# Substitutions in a minibinder against prefoldin subunit 2

The target is prefoldin subunit 2 from Araneidae.

Target sequence: MSSDNRNYSRQEVKKKFELLRQTQRQLYAEMANAEVQLSDYREVLWALKNSDPAAKCFYSQPGVLVQRTVEEIFPIVVLDKEKLENEIEKLRLRIEEKSREVEQFRATFNIQFLSEEQSQAI

Starting binder: DSEEELERLLEQLKKLLEEIRENPDEAKTIIVILNISDEEGIERVLEIVREFLRKAPGMKVRVLFIGGKVILIIKPKGQ

Computed backbone of the complex, before any changes:
């Protein structure tokens, strides 16, 4: 890189951009998995909602399977779903921030390569 | 130890599934929530479920993987 803050070598710029994009792709993969889990929570809650409140459910603790009722388990599952919803919101914000970082880096990269492309395009 | 705890849990799951098979006139949805997240533990649960379904062809089990848990929704076919 020949000058201060804005003139990285082409190879350094490419490598840094690839790392940002890799992180971005990882965050999207985490979001996709979280959305699948959210859909699964909705299915579990549907099954509980359509069951007799006094019906048997089973919940594991270390080394033991504990019998509960639907009405006892329902709020536990709701709470777990709400935790996931909060994590999805945090993921959404992280994706937005990473996307801004990628775009800011792309804009800097385009300015640098646009200058070189103009001198080479002829 | 966690392996001993898993063995005791899986044995209880097997007993539960056998009770369900032996009492088919209790045609109810049963939900089982297992705090199992490692691949070996998950595979062992799936094998237990497969054996249950082989012995109880009138039943179905939906298996869901949520936040470090395996959730089984067990109910008669046609429901």
């Amino acid at each position: 890189m020949s000058s201060d803050n804005r003139n990285y070598s082409r190879q350094e710029v490419k490598k840094k951009f690839e790392l940002l994009r890799q992180t971005q792709r990882q965050l999207y993969a985490e979001m996709a998995n979280a959305e699948v889990q959210l859909s699964d929570y909705r299915e579990v809650l549907w099954a509980l909602k359509n069951s007799d409140p006094a019906a048997k459910c089973f919940y594991s603790q270390p080394g033991v399977l504990v019998q509960r009722t639907v009405e006892e388990i329902f709020p536990i599952v709701v709470l777990d779903k709400e935790k996931l919803e909060n994590e999805i919101e945090k993921l959404r914000l992280r994706i937005e921030e990473k996307s801004r970082e990628v775009e800011q880096f792309r804009a800097t990269f385009n300015i640098q390569f646009l200058s070189e492309e103009q001198s080479q395009a002829i | 130890d966690s392996e001993e705890e898993l063995e005791r849990l899986l044995e209880q799951l097997k007993k539960l599934l056998e009770e369900i098979r032996e009492n088919p006139d209790e045609a109810k949805t049963i939900i089982v929530i297992l705090n199992i997240s490692d691949e070996e533990g998950i595979e062992r649960v799936l094998e237990i479920v497969r054996e249950f379904l082989r012995k109880a062809p009138g039943m179905k089990v939906r298996v869901l993987f949520i936040g470090g848990k395996v959730i089984l929704i067990i109910k008669p076919k046609g429901q």

All structures and binding outcomes here are predictions from computer-built interfaces, not measurements.

## Helix 1 and the binder's sheet

The p.Arg8Gln substitution may leave the binder about as potent as the starting design, which remains the incumbent. Arg8, in the binder's helix 1, rests against target Gly63, and glutamine does the same. This contact with a loop glycine apparently needs no positive charge.

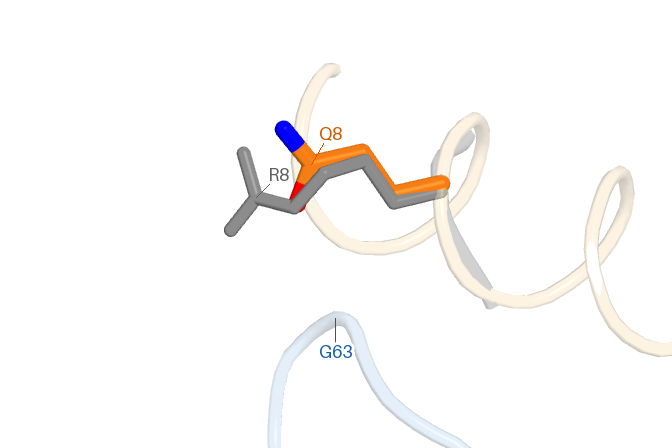
Close-up of p.Arg8Gln by target Gly63, with the old side chain gray, the new one orange and target residues blue. The close-ups each come from a single predicted structure, whose polar contacts are dashed; only those that persist from model to model count as bonds in the text.

If p.Arg8Ser and p.Ile30Phe are engineered together, the target is predicted to find the binder a looser partner. Ser8 still touches target Gly63 and adds a hydrogen bond to its backbone. On strand 1, Ile30 lies against target Phe58, whereas Phe30 meets target Lys56 instead. Binder Leu16 also loses target Leu65, while binder Leu64 gains target Val44. Reduced hydrophobic cover of the target's strands could be the cost, but neither substitution is tested alone.

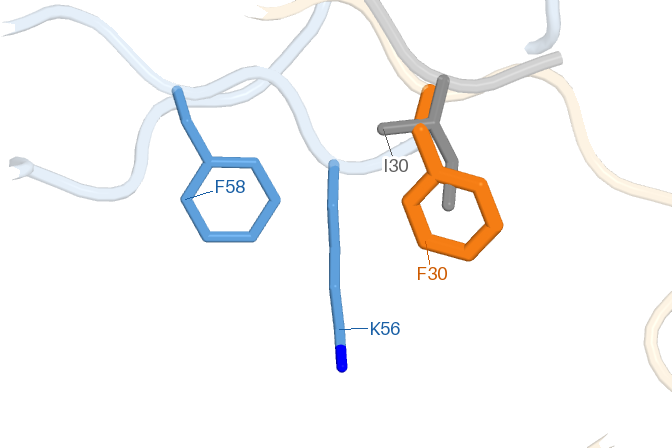
Close-up of p.Ile30Phe with target Lys56 and Phe58.

With p.Leu9Phe and p.Ile66Thr, the modelled complex seems far more loosely bound. In the incumbent, Leu9 of helix 1 sits against target Ser60 and Leu65, and Ile66 of strand 2 against target Asp40 and Tyr41. The mutant cannot be placed reliably, so its contacts are unknown. A bulky ring could crowd the first site, and a small polar threonine could underfill the second.

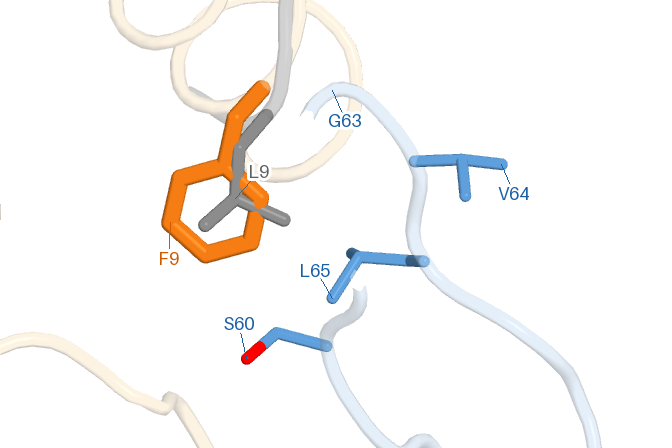
Close-up of p.Leu9Phe with target Ser60, Gly63, Val64 and Leu65.

Relative to the incumbent, p.Glu5Asp makes the predicted interaction neither stronger nor weaker. Near the start of helix 1, both acids touch target Pro62 and Gly63, so this loop seems content with the shorter one. Glu5 stays.

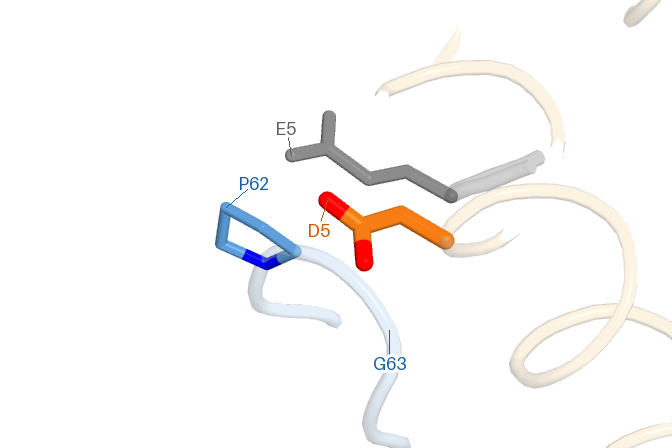
Close-up of p.Glu5Asp with target Pro62 and Gly63.

The mutant carrying p.Leu16Ile and p.Ile66Val, modelled with the target, is seemingly a weaker binder. Leu16 in helix 1 spans target Phe58 and Leu65, but isoleucine reaches only Phe58. Val66 keeps target Asp40 and Tyr41 with one carbon fewer. Nearby contacts shift: binder Leu9 gains target Gly63 and Val64, and binder Ile31 trades target Ala47 for Cys57. Either substitution might loosen the hydrophobic fit.

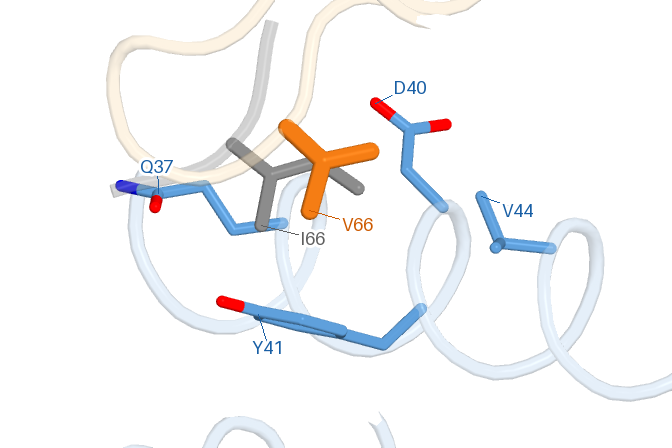
Close-up of p.Ile66Val with target Gln37, Asp40, Tyr41 and Val44.

Together, p.Leu9Ala and p.Asn35Asp may render the binder much less potent. No dependable bound structure emerges. Alanine removes most of the side chain that meets target Ser60 and Leu65. Asn35, in the binder loop after strand 1, hydrogen-bonds with target Ser60, and aspartate replaces its donor amide with a negative charge. Both could undermine the grip around that serine.

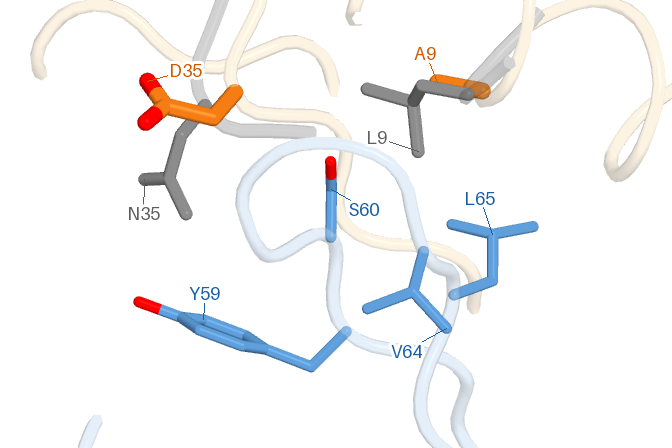
Close-up of p.Leu9Ala and p.Asn35Asp with target Tyr59, Ser60, Val64 and Leu65.

## Strand 2 and the helical face of the target

If p.Ile66Met is introduced, the target is expected to find the binder a looser partner. Methionine keeps target Tyr41 but leaves Asp40 and reaches Val77. Elsewhere, binder Leu64 gains target Val44 and binder Leu16 loses target Leu65. A flexible, unbranched chain may sit less snugly on the target helix than isoleucine does.

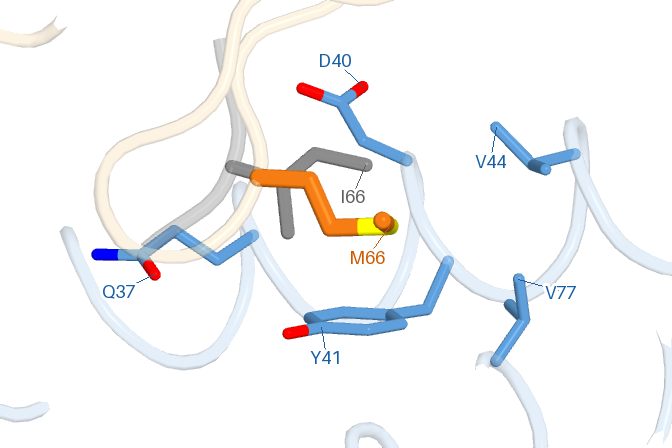
Close-up of p.Ile66Met with target Gln37, Asp40, Tyr41, Val44 and Val77.

With p.Leu13Arg and p.Arg62Tyr, the predicted complex seems much more loosely bound. Leu13 in helix 1 only grazes target Leu65, while Arg62 on strand 2 forms a salt bridge with target Glu43. The mutant's placement is too uncertain to read. Tyrosine cannot supply the charge pair, and arginine at 13 puts a charge beside a hydrophobic patch, so either could contribute.

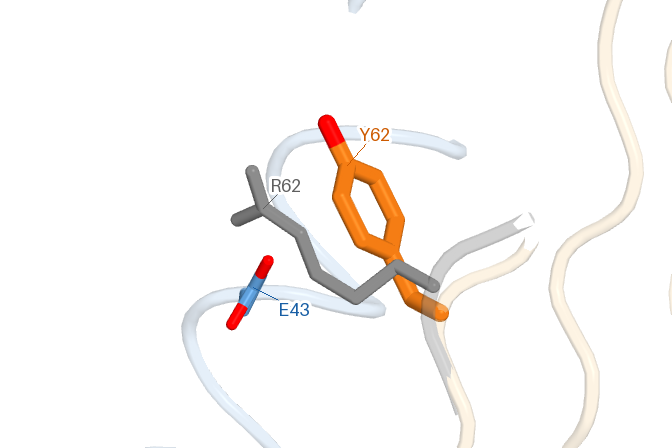
Close-up of p.Arg62Tyr near target Glu43, with the mutant laid onto the incumbent's pose.

## The loop after strand 1 and nearby contacts

Relative to the incumbent, p.Asn35His makes the computed interaction stronger. Histidine preserves asparagine's hydrogen bonds with target Ser60 and adds contact with target Tyr59. Binder Lys69 also gains a hydrogen bond to target Tyr41, and binder Ile73 reaches target Val44. The imidazole probably suits this spot because it offers both polar atoms for the serine and a flat ring for the tyrosine. This mutant becomes the incumbent.

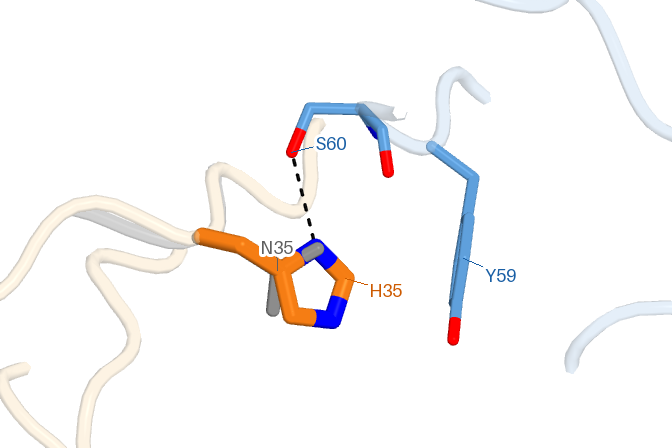
Close-up of p.Asn35His with target Tyr59 and Ser60.

The mutant combining p.Ile33Val and p.His35Asn is seemingly a far weaker binder in the model. On strand 1, Val33 retains isoleucine's backbone pairing with target Phe58 and Ser60 and its contact with Tyr59. Asn35 gives up that tyrosine, and binder Lys69 loses its bond to target Tyr41. Undoing the histidine gain likely explains part of the drop. The smaller valine may add to it, though its contacts do not show how.

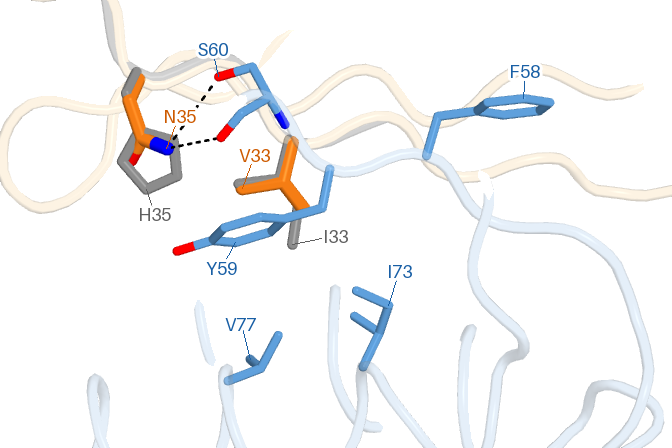
Close-up of p.Ile33Val and p.His35Asn with target Phe58, Tyr59, Ser60, Ile73 and Val77.

The p.Gln12Leu substitution may render the binder far less potent than the incumbent. From helix 1, Gln12 hydrogen-bonds to the backbone of target Gly63 and Leu65 while lying against Val64 and Leu65. Leucine keeps the packing but cannot make those bonds, and binder Ile73 loses target Val44. Covering backbone polar groups without giving them a partner is probably costly.

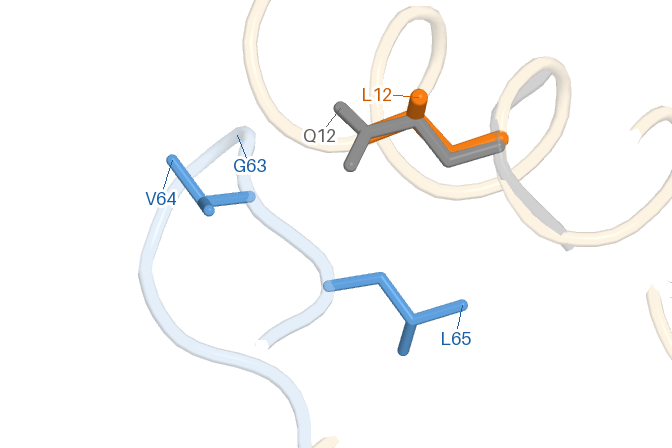
Close-up of p.Gln12Leu with target Gly63, Val64 and Leu65.

If p.His35Tyr and p.Ile66Leu are both built in, the target is predicted to find the binder an essentially unchanged partner. Tyr35 keeps target Tyr59 and its own backbone bond to target Ser60, but drops histidine's other bonds to that serine. Leu66 adds target Gln37 to Asp40 and Tyr41, while binder Gly67 loses its backbone bond to Gln37. A ring at 35 and a branched chain at 66 may suffice, or gains and losses may cancel. Neither substitution is kept.

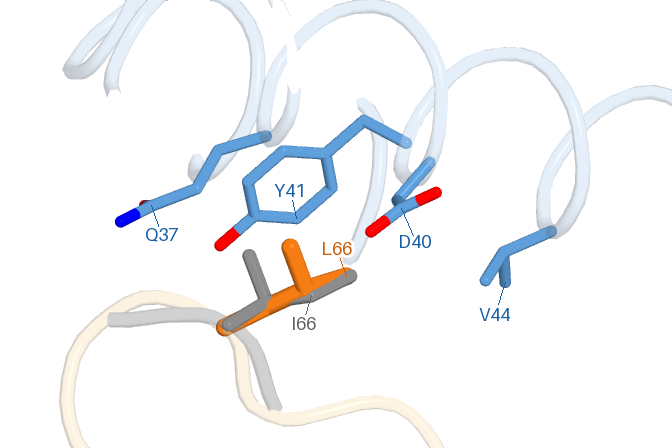
Close-up of p.Ile66Leu with target Gln37, Asp40, Tyr41 and Val44.

## Polar contacts and the faces of the sheet

With p.Lys69His, the modelled complex seems far more loosely bound. On strand 3, Lys69 forms a salt bridge with target Asp80 and a hydrogen bond with target Tyr41. Histidine, shorter and mostly neutral, holds no lasting contact. Binder His35 also loses target Tyr59 and a bond to the Ser60 backbone, and binder Ile31 loses target Ala47, suggesting that the lysine steadies the wider interface.

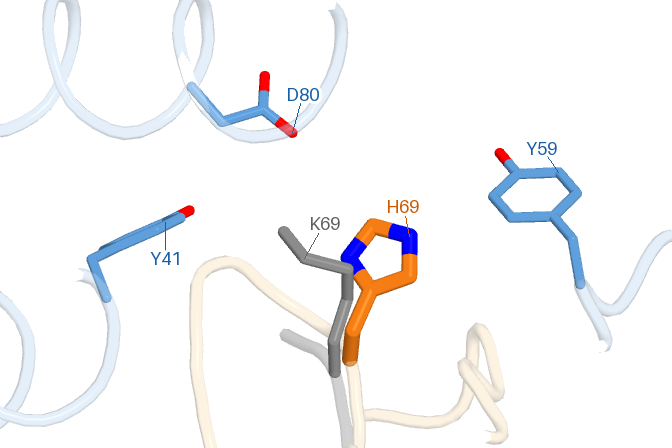
Close-up of p.Lys69His with target Tyr41, Tyr59 and Asp80.

Relative to the incumbent, pairing p.Ile31Gln with p.Arg62Tyr makes the predicted interaction much weaker. The model finds no trustworthy arrangement for this mutant. Ile31 on strand 1 faces target Ala47 and Leu48, a nonpolar surface that should suit glutamine poorly, and tyrosine again removes the charge opposite target Glu43. Both Tyr62 mutants fare badly, but each carries a second substitution.

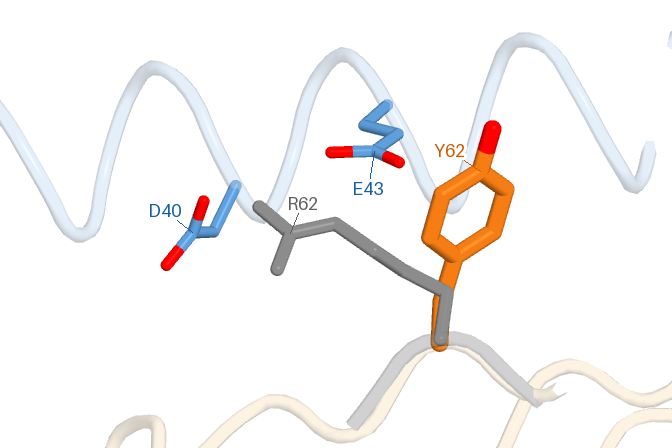
Close-up of p.Arg62Tyr near target Asp40 and Glu43, with the mutant laid onto the incumbent's pose.

The p.Gln12Asn mutant, modelled with the target, is seemingly a weaker binder. Asparagine still bonds to the backbone of target Gly63 and touches Leu65, but loses the Leu65 backbone bond and the Val64 contact. Target Gly63 also exchanges binder Glu5 for Leu9. The penalty is milder than with leucine, which suggests that the amide matters and that glutamine's length lets it engage fully.

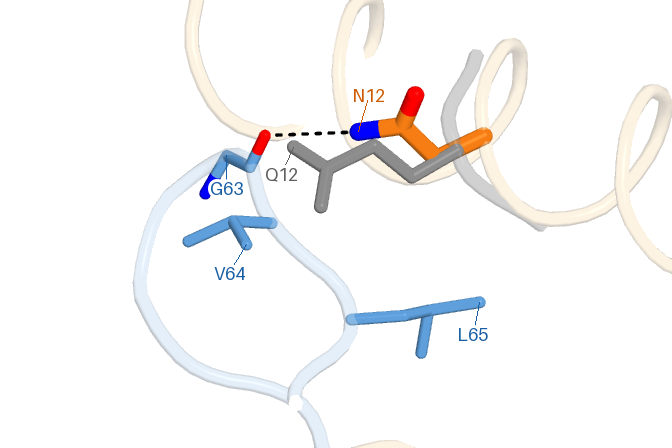
Close-up of p.Gln12Asn with target Gly63, Val64 and Leu65.

The p.Lys28Pro substitution may leave the binder about equally potent. Neither residue makes a persistent target contact from this loop before strand 1, which appears to tolerate a rigid proline. The incumbent keeps Lys28.

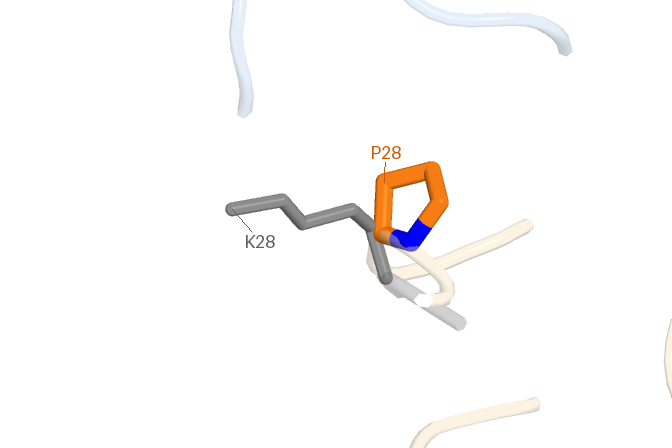
Close-up of p.Lys28Pro, with no target residue near enough to draw.

If p.Lys69Met is introduced, the target is expected to find the binder a much looser partner. Methionine only brushes target Tyr41 and cannot pair with Asp80. Binder Leu64 and Ile73 also lose target Asp40 and Val44, respectively. Since methionine approaches lysine in length and still fares as poorly as histidine, the charged amine is probably what counts.

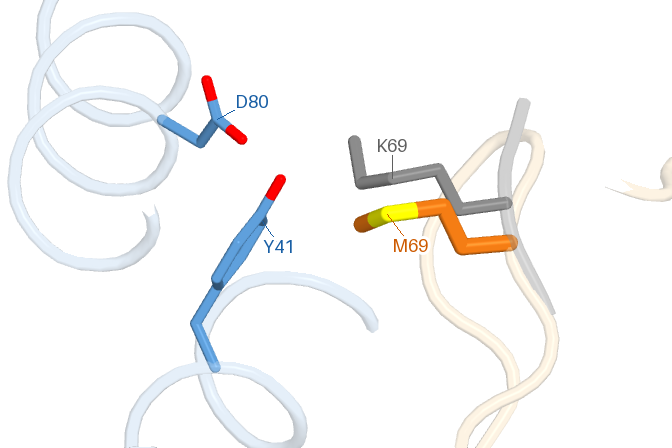
Close-up of p.Lys69Met with target Tyr41 and Asp80.

With p.Arg62Ile, the computed complex seems much more loosely bound. Isoleucine scarcely reaches target Glu43, the salt bridge disappears, and binder Lys69 loses its bond to target Tyr41. This single substitution supports what the Tyr62 mutants only suggest: the acidic spot on the target helix favors a long, positive side chain.

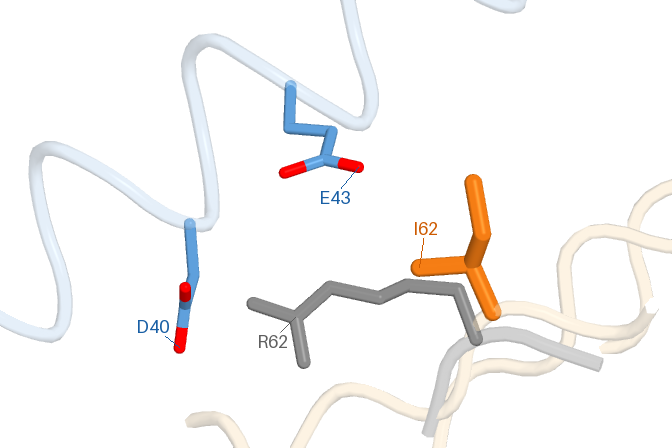
Close-up of p.Arg62Ile with target Asp40 and Glu43.

Relative to the incumbent, p.Ile31Phe with p.Leu64Phe makes the predicted interaction stronger. Phe31 keeps target Ala47 and Leu48 and extends to Ser51, Cys57 and Val70, while its backbone pairs with target Lys56 as well as Phe58. On strand 2, Leu64 touches only target Asp40 in the incumbent, whereas Phe64 also covers Glu43 and Val44. Binder Ile73 loses target Val44 and Ala47. The larger rings plausibly fill the space against the target more completely, though their individual shares are unknown. Both are kept.

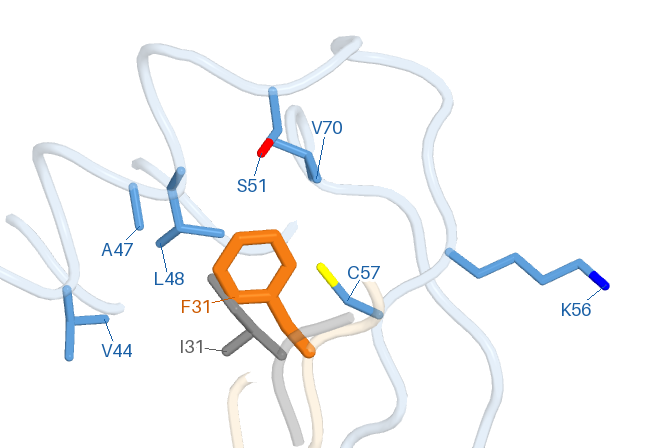
Close-up of p.Ile31Phe with target Val44, Ala47, Leu48, Ser51, Lys56, Cys57 and Val70.

## The resulting interface

The best design carries p.Ile31Phe, p.Asn35His and p.Leu64Phe. It is predicted to bind better than the starting design, with a confidently modelled interface.

Final binder: DSEEELERLLEQLKKLLEEIRENPDEAKTIFVILHISDEEGIERVLEIVREFLRKAPGMKVRVFFIGGKVILIIKPKGQ

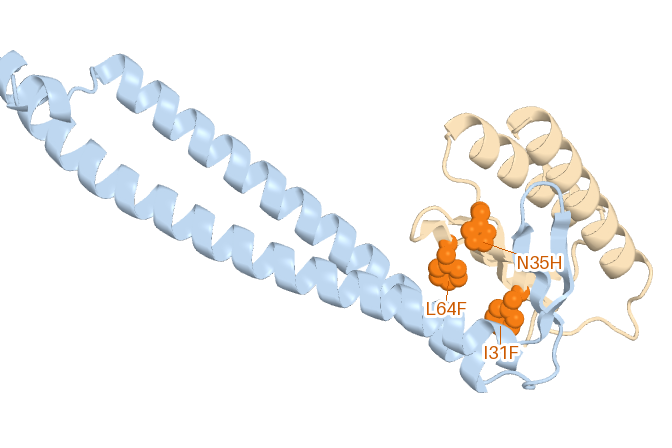
The whole final complex, with the target pale blue, the binder pale orange and the side chains that differ from the start as orange spheres.

The predictions favor a binder whose strand 1 pairs, through the backbone of positions 31 and 33, with target Lys56, Phe58 and Ser60. Around that pairing they favor phenylalanines at binder 31 and 64, tested only together, and a ring at 35 beside target Tyr59, with histidine the best supported. Binder 66 seems to suit isoleucine, or perhaps leucine, over methionine. Binder Leu9, Leu16, Ile30 and Ile33 contact the target's strands and look worth keeping, although each is changed only alongside another residue.

The clearest polar preferences are binder Gln12 for the backbone of target Gly63 and Leu65, binder Arg62 for target Glu43, and binder Lys69 for target Asp80. Binder positions 5, 8 and 28 tolerate the single substitutions tried. The predictions argue against removing either positive charge, shortening Gln12 or making it nonpolar, and, less certainly, putting polar side chains on the hydrophobic face.